Biochemist: The target is a DUF768 domain-containing protein from Rhizobiaceae: MAKTDWPKEPLTSETMKMLDRILREWCAEQDCEPSSEAAIVQAKALIDWFEFGVRDEAELARLLRDELTTKQS

The starting binder is an antibody Fv: VH: EVQLQQSGPELVKPGASVKMSCKASGYTFTDHDMHWVKQKPGQGLEWIGYIDPEDGKTKYNEKFKGKATLTSDKSSSTAYMELSSLASEDSAVYYCAREEYLFGRFYWGQGTLVTVSA VL: NIMMTQSPSSLAVSAGEKVTMSCKSSQSLLSDIANINLLAWYQQKPGQSPKLLIYWASYRASGVPDRFTGSGSGTDFTLTISSVQAEDLAVYYCHQQYDGTTFGGGTKLEIK

Structure prediction before any mutation:
Amino acid sequence: MAKTDWPKEPLTSETMKMLDRILREWCAEQDCEPSSEAAIVQAKALIDWFEFGVRDEAELARLLRDELTTKQS
Amino acid sequence: EVQLQQSGPELVKPGASVKMSCKASGYTFTDHDMHWVKQKPGQGLEWIGYIDPEDGKTKYNEKFKGKATLTSDKSSSTAYMELSSLASEDSAVYYCAREEYLFGRFYWGQGTLVTVSA
Amino acid sequence: NIMMTQSPSSLAVSAGEKVTMSCKSSQSLLSDIANINLLAWYQQKPGQSPKLLIYWASYRASGVPDRFTGSGSGTDFTLTISSVQAEDLAVYYCHQQYDGTTFGGGTKLEIK
């Protein structure tokens, strides 16, 4: 699943709801709109992590927050 | 299940106003912007504007400023659009659509047909 | 405001044929930071609400058959149907959310 030579799977309706919830909660914490550049970057990162194989909601949410914190230090 | 149930068809006379509704269920109403889109018979989709149900903030397509008024009621999870000074060019199907955070995708209601007839 | 122009306005093909349709924006829809294009394609069958086919120019939505392919970048985008089926009878709209919200005028696909 993580290799570039494997087909991408389309996101299921359930997966889209889960990722949308994660992004909404992140945007609320950051006080940003879904159309903002920051939110768009996070949306792409979230989908990339899911396609890489990360499926757990809590882990995906943590990864979004870790990436921001890590880059600041 | 996310559902957007729109009010029934309206037959109105020129110069009148109409107020239509979009009742949301299956999600937290205040968490997502509600958009409105016009479609004249046999024609394309035209964005009207949105409302943020959390604080009532709106944004309008300039073409529809003064024509459309967007409101919402948190307690009933219902968004509203009022069209004023109706003319024949206002005859159309009007959709409400919930914007998802992921890429801003629209989840659409079934549409409300408005017919302006002399 | 970003203008969206679709062409052709309509076309008719036989089942099994390849179809391409164009969407052009008056300014770039590419997010420099995310390196993605904020362009979607919607399918609207007669009497139905629009249904998402493609997001970010080239990503297929869930349940969308492999015959639908989105491509392009910046200002020029294409929706391709590799082997048209009878059920593909619809109007196809492009949709940008780079700045505000704009739909293209639509391309009507008919099956001979």

Where do they meet?

Structural biologist: On a largely helical surface. The third heavy-chain loop lies against the target's Met16 to Cys27 stretch, while light-chain loops cover Glu37 to Ile47. Numbering is sequential along each chain; binder residues are marked heavy or light, and the rest are the target's. Every structure, gain and loss here is computed rather than measured.

Biochemist: Does heavy p.Leu102Phe/light p.Tyr59Ser leave affinity intact?

Structural biologist: No, predicted affinity drops. Heavy Leu102 starts out against Met16, Leu19, Asp20 and Ala43, its backbone hydrogen-bonded to Asp20, while light Tyr59 only grazes the target. The mutant has no reliable docking position, so its contacts cannot tell us which substitution matters.

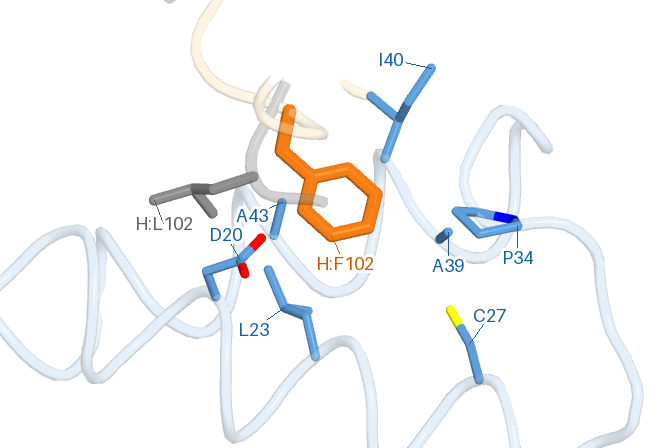
Heavy p.Leu102Phe near target Asp20, Leu23 and Ala43, with the old side chain gray, the new one orange and target residues blue. Throughout, dashed lines are the polar contacts of just the one model drawn; the description keeps to bonds found in a majority of the models.

Biochemist: After heavy p.Tyr101His, does the binder bind more or less avidly?

Structural biologist: Less avidly, the prediction suggests. Heavy Tyr101 spreads across Leu23, Arg24, Cys27 and Pro34 and makes a backbone hydrogen bond to Asp20. Smaller, more polar histidine may cover that patch poorly, though the mutant's placement is too uncertain to confirm it.

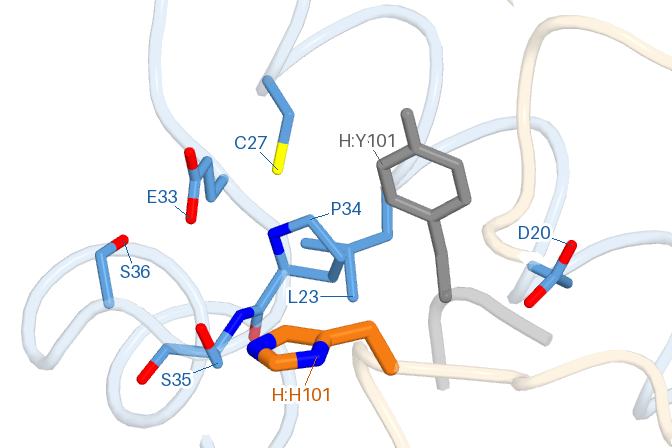
Heavy p.Tyr101His, overlaid on the earlier design's pose, near target Asp20, Leu23, Cys27 and Pro34.

Biochemist: Does binding rise with heavy p.Phe103Ile?

Structural biologist: Yes, predicted binding rises. The phenylalanine has no persistent target contact, whereas isoleucine rests against Met16. A compact, branched side chain apparently suits that methionine, although light Ser62 loses its packing against Thr12. This mutant becomes the incumbent, our best design so far.

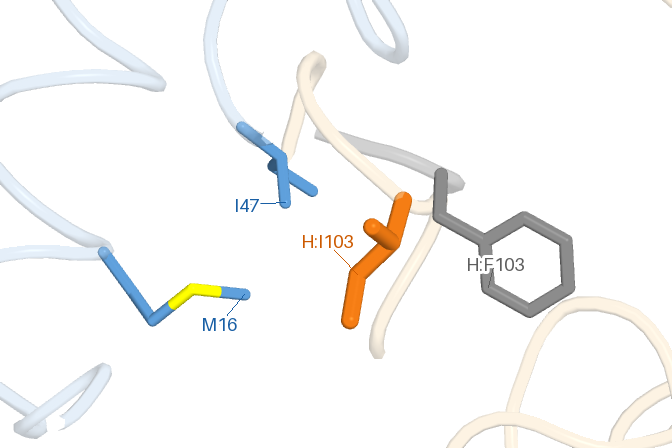
Heavy p.Phe103Ile with target Met16 and Ile47.

Biochemist: Is affinity preserved with light p.Ile33Lys?

Structural biologist: Predicted affinity actually increases. The isoleucine touches Glu37 and Val41; lysine gives up Val41 but stays against Glu37 and forms a salt bridge with it. Pairing that charge seems to outweigh losing light Ser31's hydrogen bond to the same glutamate. The lysine joins the incumbent.

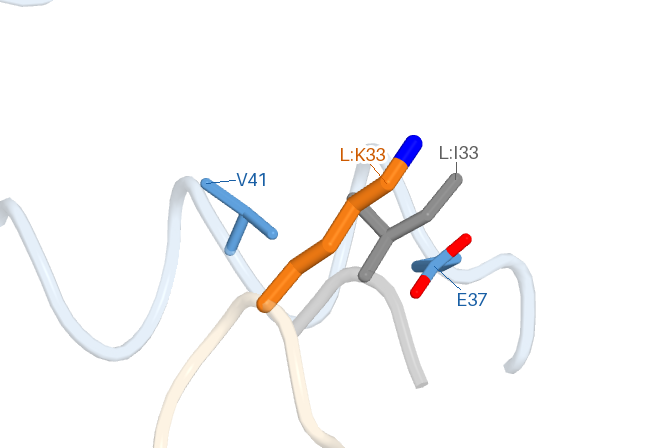
Light p.Ile33Lys with target Glu37 and Val41.

Biochemist: Is binding tighter or looser after heavy p.Glu100His/light p.Lys33Asp?

Structural biologist: Looser, as modelled. At heavy 100, histidine replaces a like-charge encounter with Asp20 by a hydrogen bond, which looks helpful. But the aspartate at light 33 trades the Glu37 salt bridge for repulsion, and heavy Tyr101 leaves Leu23. I suspect the charge reversal, though the substitutions are not separated. The incumbent stays.

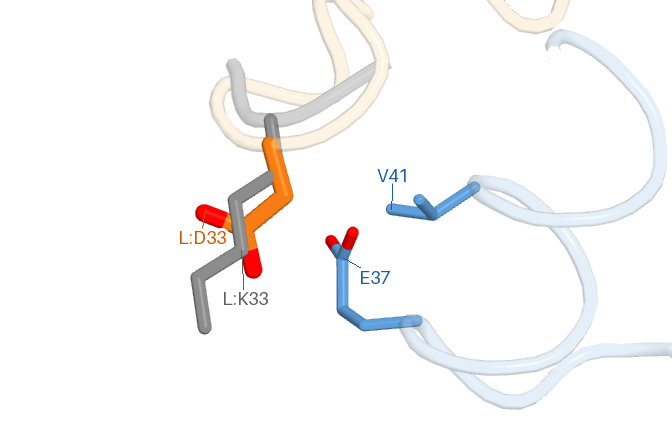
Light p.Lys33Asp with target Glu37 and Val41.

Biochemist: Does light p.Ala34Asp raise binding?

Structural biologist: No, predicted binding falls. The alanine sits against Ile40 and Val41. Aspartate touches Val41 and Lys44 without forming a salt bridge, and light Lys33 loses its own bridge to Glu37. An unpaired carboxylate beside a hydrophobic patch is probably costly.

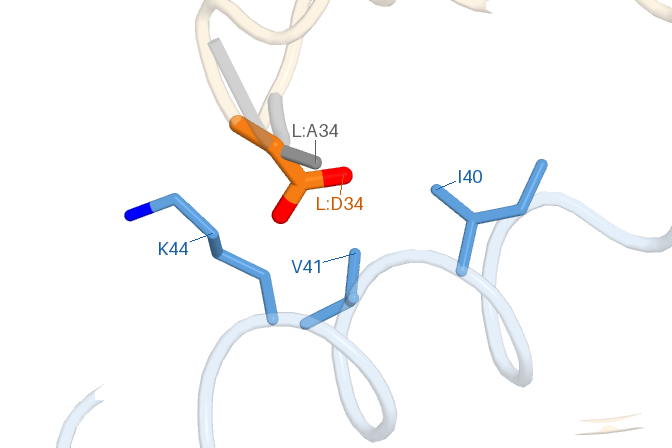
Light p.Ala34Asp with target Ile40, Val41 and Lys44.

Biochemist: Does affinity hold with heavy p.Tyr101Arg/light p.Arg60Ile?

Structural biologist: No, computed affinity drops. Arginine at heavy 101 keeps the backbone bond to Asp20 and still touches Arg24 and Pro34, but no longer covers Leu23 and Cys27. Light 60 makes no lasting contact either way, and the light Lys33 bridge disappears. Either substitution could contribute.

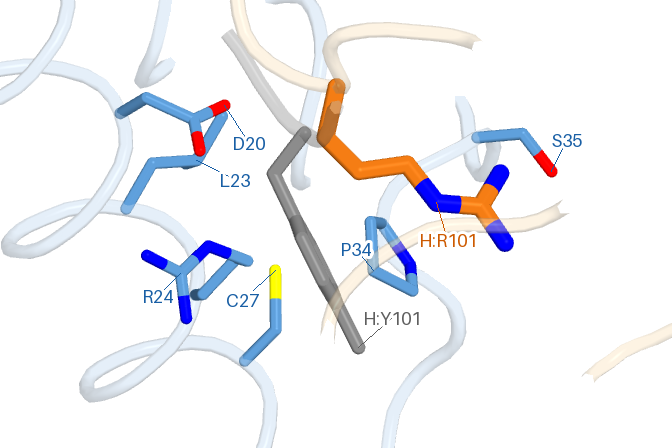
Heavy p.Tyr101Arg among target Asp20, Leu23, Arg24, Cys27 and Pro34.

Biochemist: After heavy p.Arg98Lys/light p.Tyr55Gly, is binding more or less avid?

Structural biologist: Less avid, by the prediction. Heavy Arg98 only brushes Asp20, and lysine makes no stable contact. Light Tyr55, a framework residue, lies against Met16, and glycine removes that packing. Heavy Leu102 also loses its backbone bond to Asp20, so the pair may unsettle the neighbouring loop.

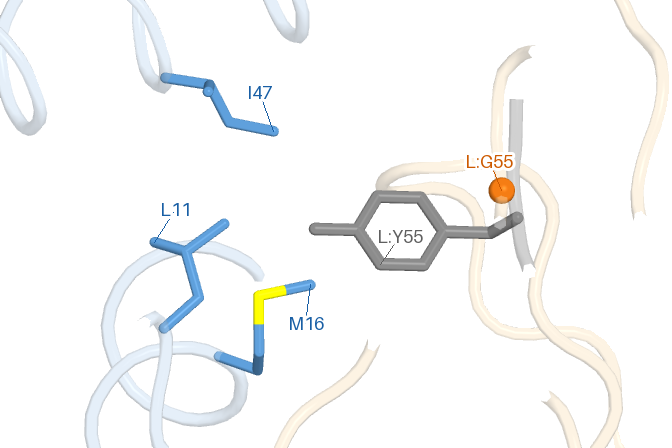
Light p.Tyr55Gly with target Leu11, Met16 and Ile47.

Biochemist: Does binding go up with heavy p.Leu102Phe/light p.Arg60Leu?

Structural biologist: No, it is predicted to fall. Phenylalanine keeps the leucine's contacts, which now include Ile47, and adds Leu46, while the new light Leu60 reaches Pro10. Those gains don't explain the decline. The lost salt bridge between light Lys33 and Glu37 might; more contact is not automatically a better fit.

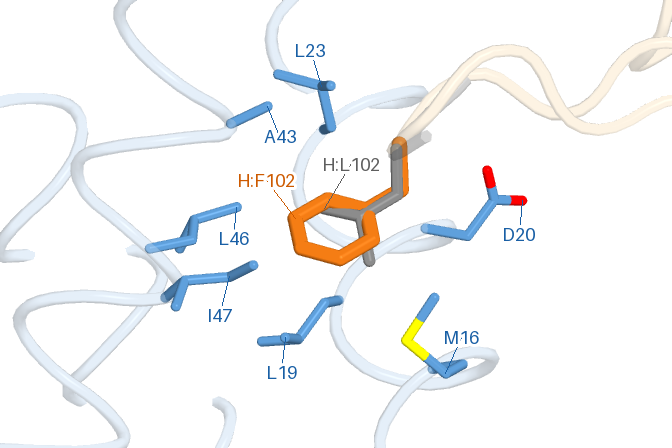
Heavy p.Leu102Phe among target Met16, Leu19, Ala43, Leu46 and Ile47.

Biochemist: Does heavy p.Asp31Arg/p.Leu102Tyr leave affinity intact?

Structural biologist: No, predicted affinity drops sharply. Heavy Asp31 forms a salt bridge with Arg24; arginine puts like charges together there, despite gaining a backbone hydrogen bond. Tyrosine at heavy 102 abandons Met16, Leu19 and Ile47 for Leu23 and Pro34. Heavy 101 and 102 both lose their backbone bonds to Asp20. Either substitution could plausibly do harm.

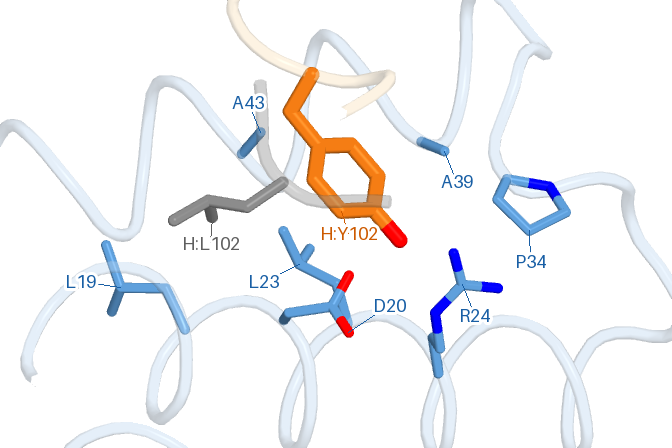
Heavy p.Leu102Tyr among target Leu19, Asp20, Leu23, Pro34 and Ala43.

Biochemist: With heavy p.Leu102Asp, is binding stronger or weaker?

Structural biologist: Far weaker, in the model. The leucine's hydrophobic contacts and backbone bond vanish, leaving a carboxylate against Asp20, and heavy Tyr101 slips off Leu23. This greasy pocket with an acidic rim seems a particularly poor home for negative charge.

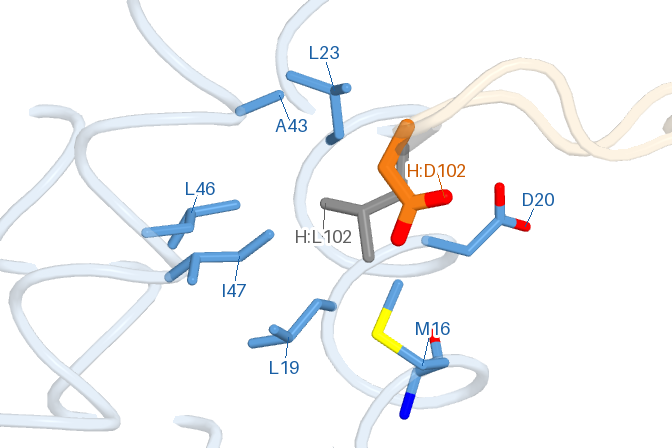
Heavy p.Leu102Asp among target Met16, Leu19, Asp20 and Ile47.

Biochemist: Does binding rise after light p.Ser31Tyr/p.Ile36Glu?

Structural biologist: Yes, computed binding rises. Light Ser31 scarcely reaches Glu37 and Ile40, whereas tyrosine lies against both. Glutamate at light 36 gives up the isoleucine's Ile40 contact but makes a salt bridge with Lys44. Light Tyr59 now hydrogen-bonds to Lys44 too, and light Ala34 shifts toward it from Ile40 and Val41. The ring may take over covering Ile40 while the acid pairs the charge, but neither earns separate credit. Both enter the incumbent.

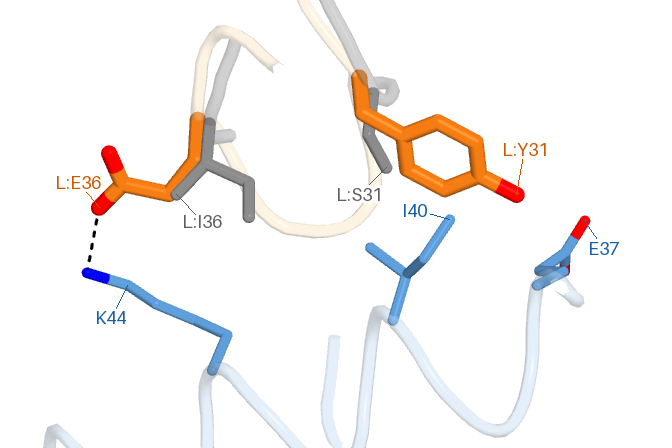
Light p.Ser31Tyr/p.Ile36Glu with target Glu37, Ile40 and Lys44.

Biochemist: Does affinity survive heavy p.Tyr101Arg on its own?

Structural biologist: No, predicted affinity drops steeply. Again the backbone bond to Asp20 remains while Leu23 and Cys27 are uncovered, this time with no second substitution involved. The tyrosine ring's packing appears important, and a positive charge beside Arg24 may add to the cost.

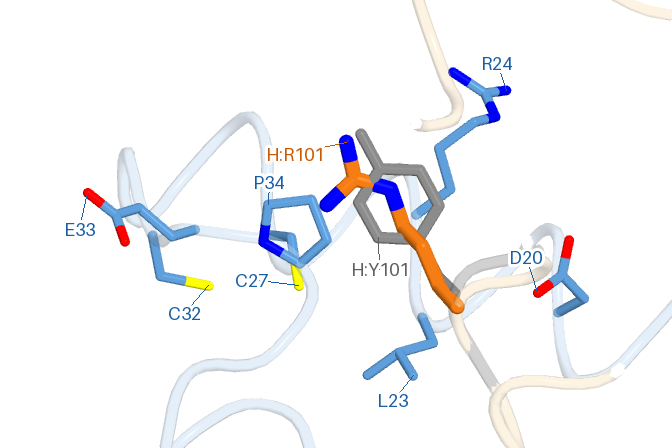
Heavy p.Tyr101Arg beside target Leu23, Arg24, Cys27 and Pro34.

Biochemist: After light p.Tyr55Arg, does the binder hold on more or less avidly?

Structural biologist: Much less avidly, the model suggests. The tyrosine covers Met16, and with arginine no dependable pose emerges. I infer that the methionine favors a broad, uncharged neighbour, which also fits the glycine mutant.

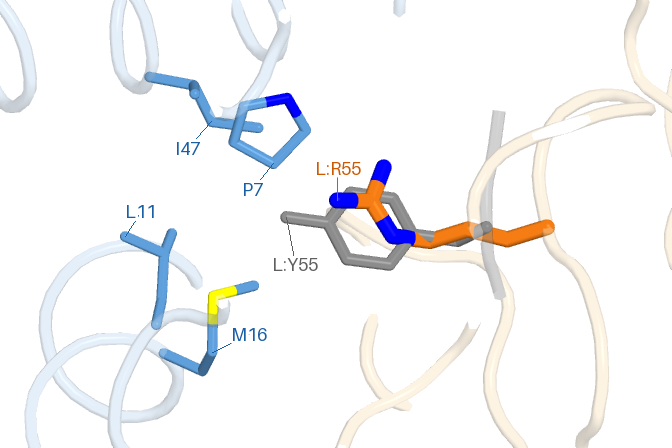
Light p.Tyr55Arg with target Pro7, Leu11, Met16 and Ile47.

Biochemist: Does heavy p.Leu102Val increase binding?

Structural biologist: No, predicted binding falls a long way. Valine still touches Met16, Leu19, Asp20 and Ile47 and adds Leu23, but loses Ala43 and the backbone bond to Asp20. Heavy Tyr101 also comes off Leu23 and Cys27. Hydrophobicity alone seems insufficient; leucine's length and shape probably seat the loop.

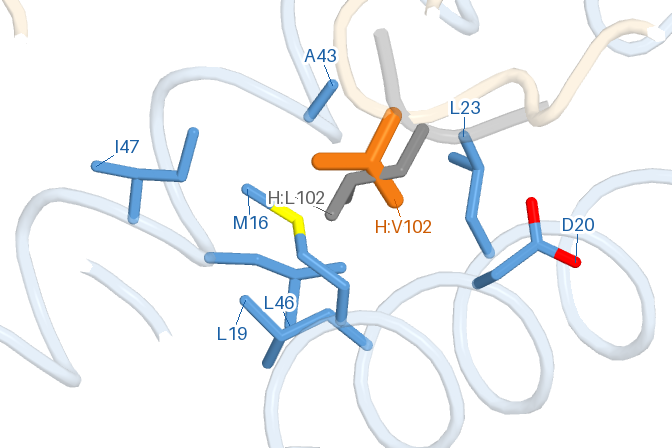
Heavy p.Leu102Val among target Met16, Leu19, Asp20, Leu23 and Ala43.

Biochemist: Is affinity intact with heavy p.Tyr101Pro/light p.Tyr55Gln?

Structural biologist: No, predicted affinity drops severely, and the mutant cannot be placed with confidence. The substitutions remove the rings covering Leu23 and Cys27 on the heavy side and Met16 on the light side. Proline also lacks a backbone NH to donate to Asp20. Their individual shares are unknown.

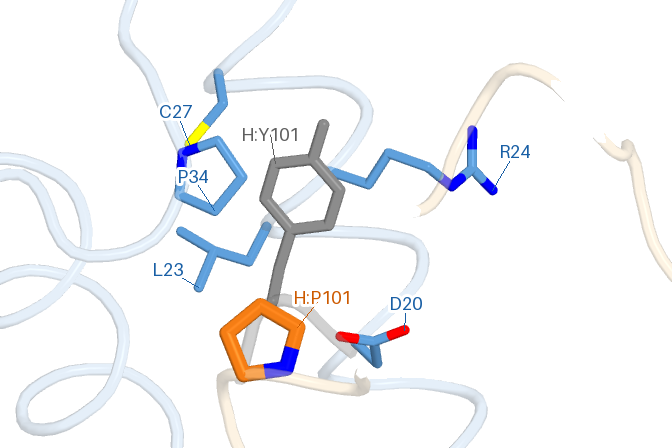
Heavy p.Tyr101Pro, overlaid on the earlier design's pose, near target Asp20, Leu23, Arg24 and Cys27.

Biochemist: Which design comes out best overall?

Structural biologist: The incumbent with heavy p.Phe103Ile and light p.Ser31Tyr/p.Ile33Lys/p.Ile36Glu. It is predicted to bind far better than the starting design, with a confidently modelled interface.

Its sequence is: VH: EVQLQQSGPELVKPGASVKMSCKASGYTFTDHDMHWVKQKPGQGLEWIGYIDPEDGKTKYNEKFKGKATLTSDKSSSTAYMELSSLASEDSAVYYCAREEYLIGRFYWGQGTLVTVSA VL: NIMMTQSPSSLAVSAGEKVTMSCKSSQSLLYDKANENLLAWYQQKPGQSPKLLIYWASYRASGVPDRFTGSGSGTDFTLTISSVQAEDLAVYYCHQQYDGTTFGGGTKLEIK

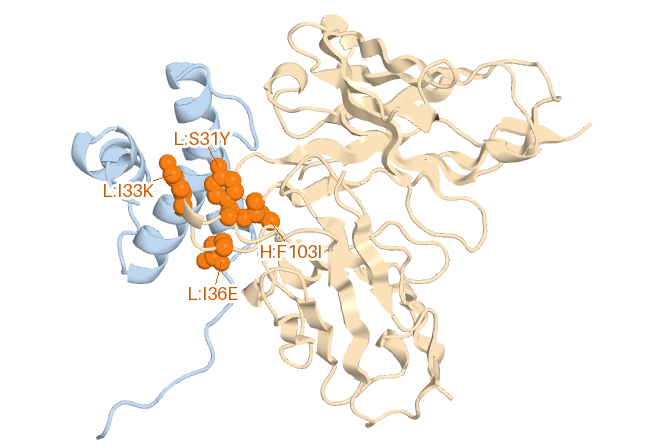
The whole final complex, with the target pale blue, the binder pale orange and side chains that differ from the start as orange spheres.

Biochemist: So what does this target want from a binder?

Structural biologist: The predictions favor a closely fitted hydrophobic centre. Heavy 101 wants tyrosine across Leu23, Arg24, Cys27 and Pro34, and heavy 102 wants leucine among Met16, Leu19, Ala43 and Ile47, both with backbone bonds to Asp20. Isoleucine at heavy 103 and tyrosine at light 55 cover Met16, while light Trp56, never varied, lies over Ala43, Lys44 and Ile47.

Around that centre, they favor complementary charges: lysine at light 33 for Glu37, the retained aspartate at heavy 31 for Arg24, and glutamate at light 36 for Lys44, accompanied by tyrosine at light 31 over Ile40. They argue against replacing the tyrosines at heavy 101 and light 55, making heavy 102 shorter, bulkier or charged, putting an acid at light 34, or creating new like-charge pairs across the interface.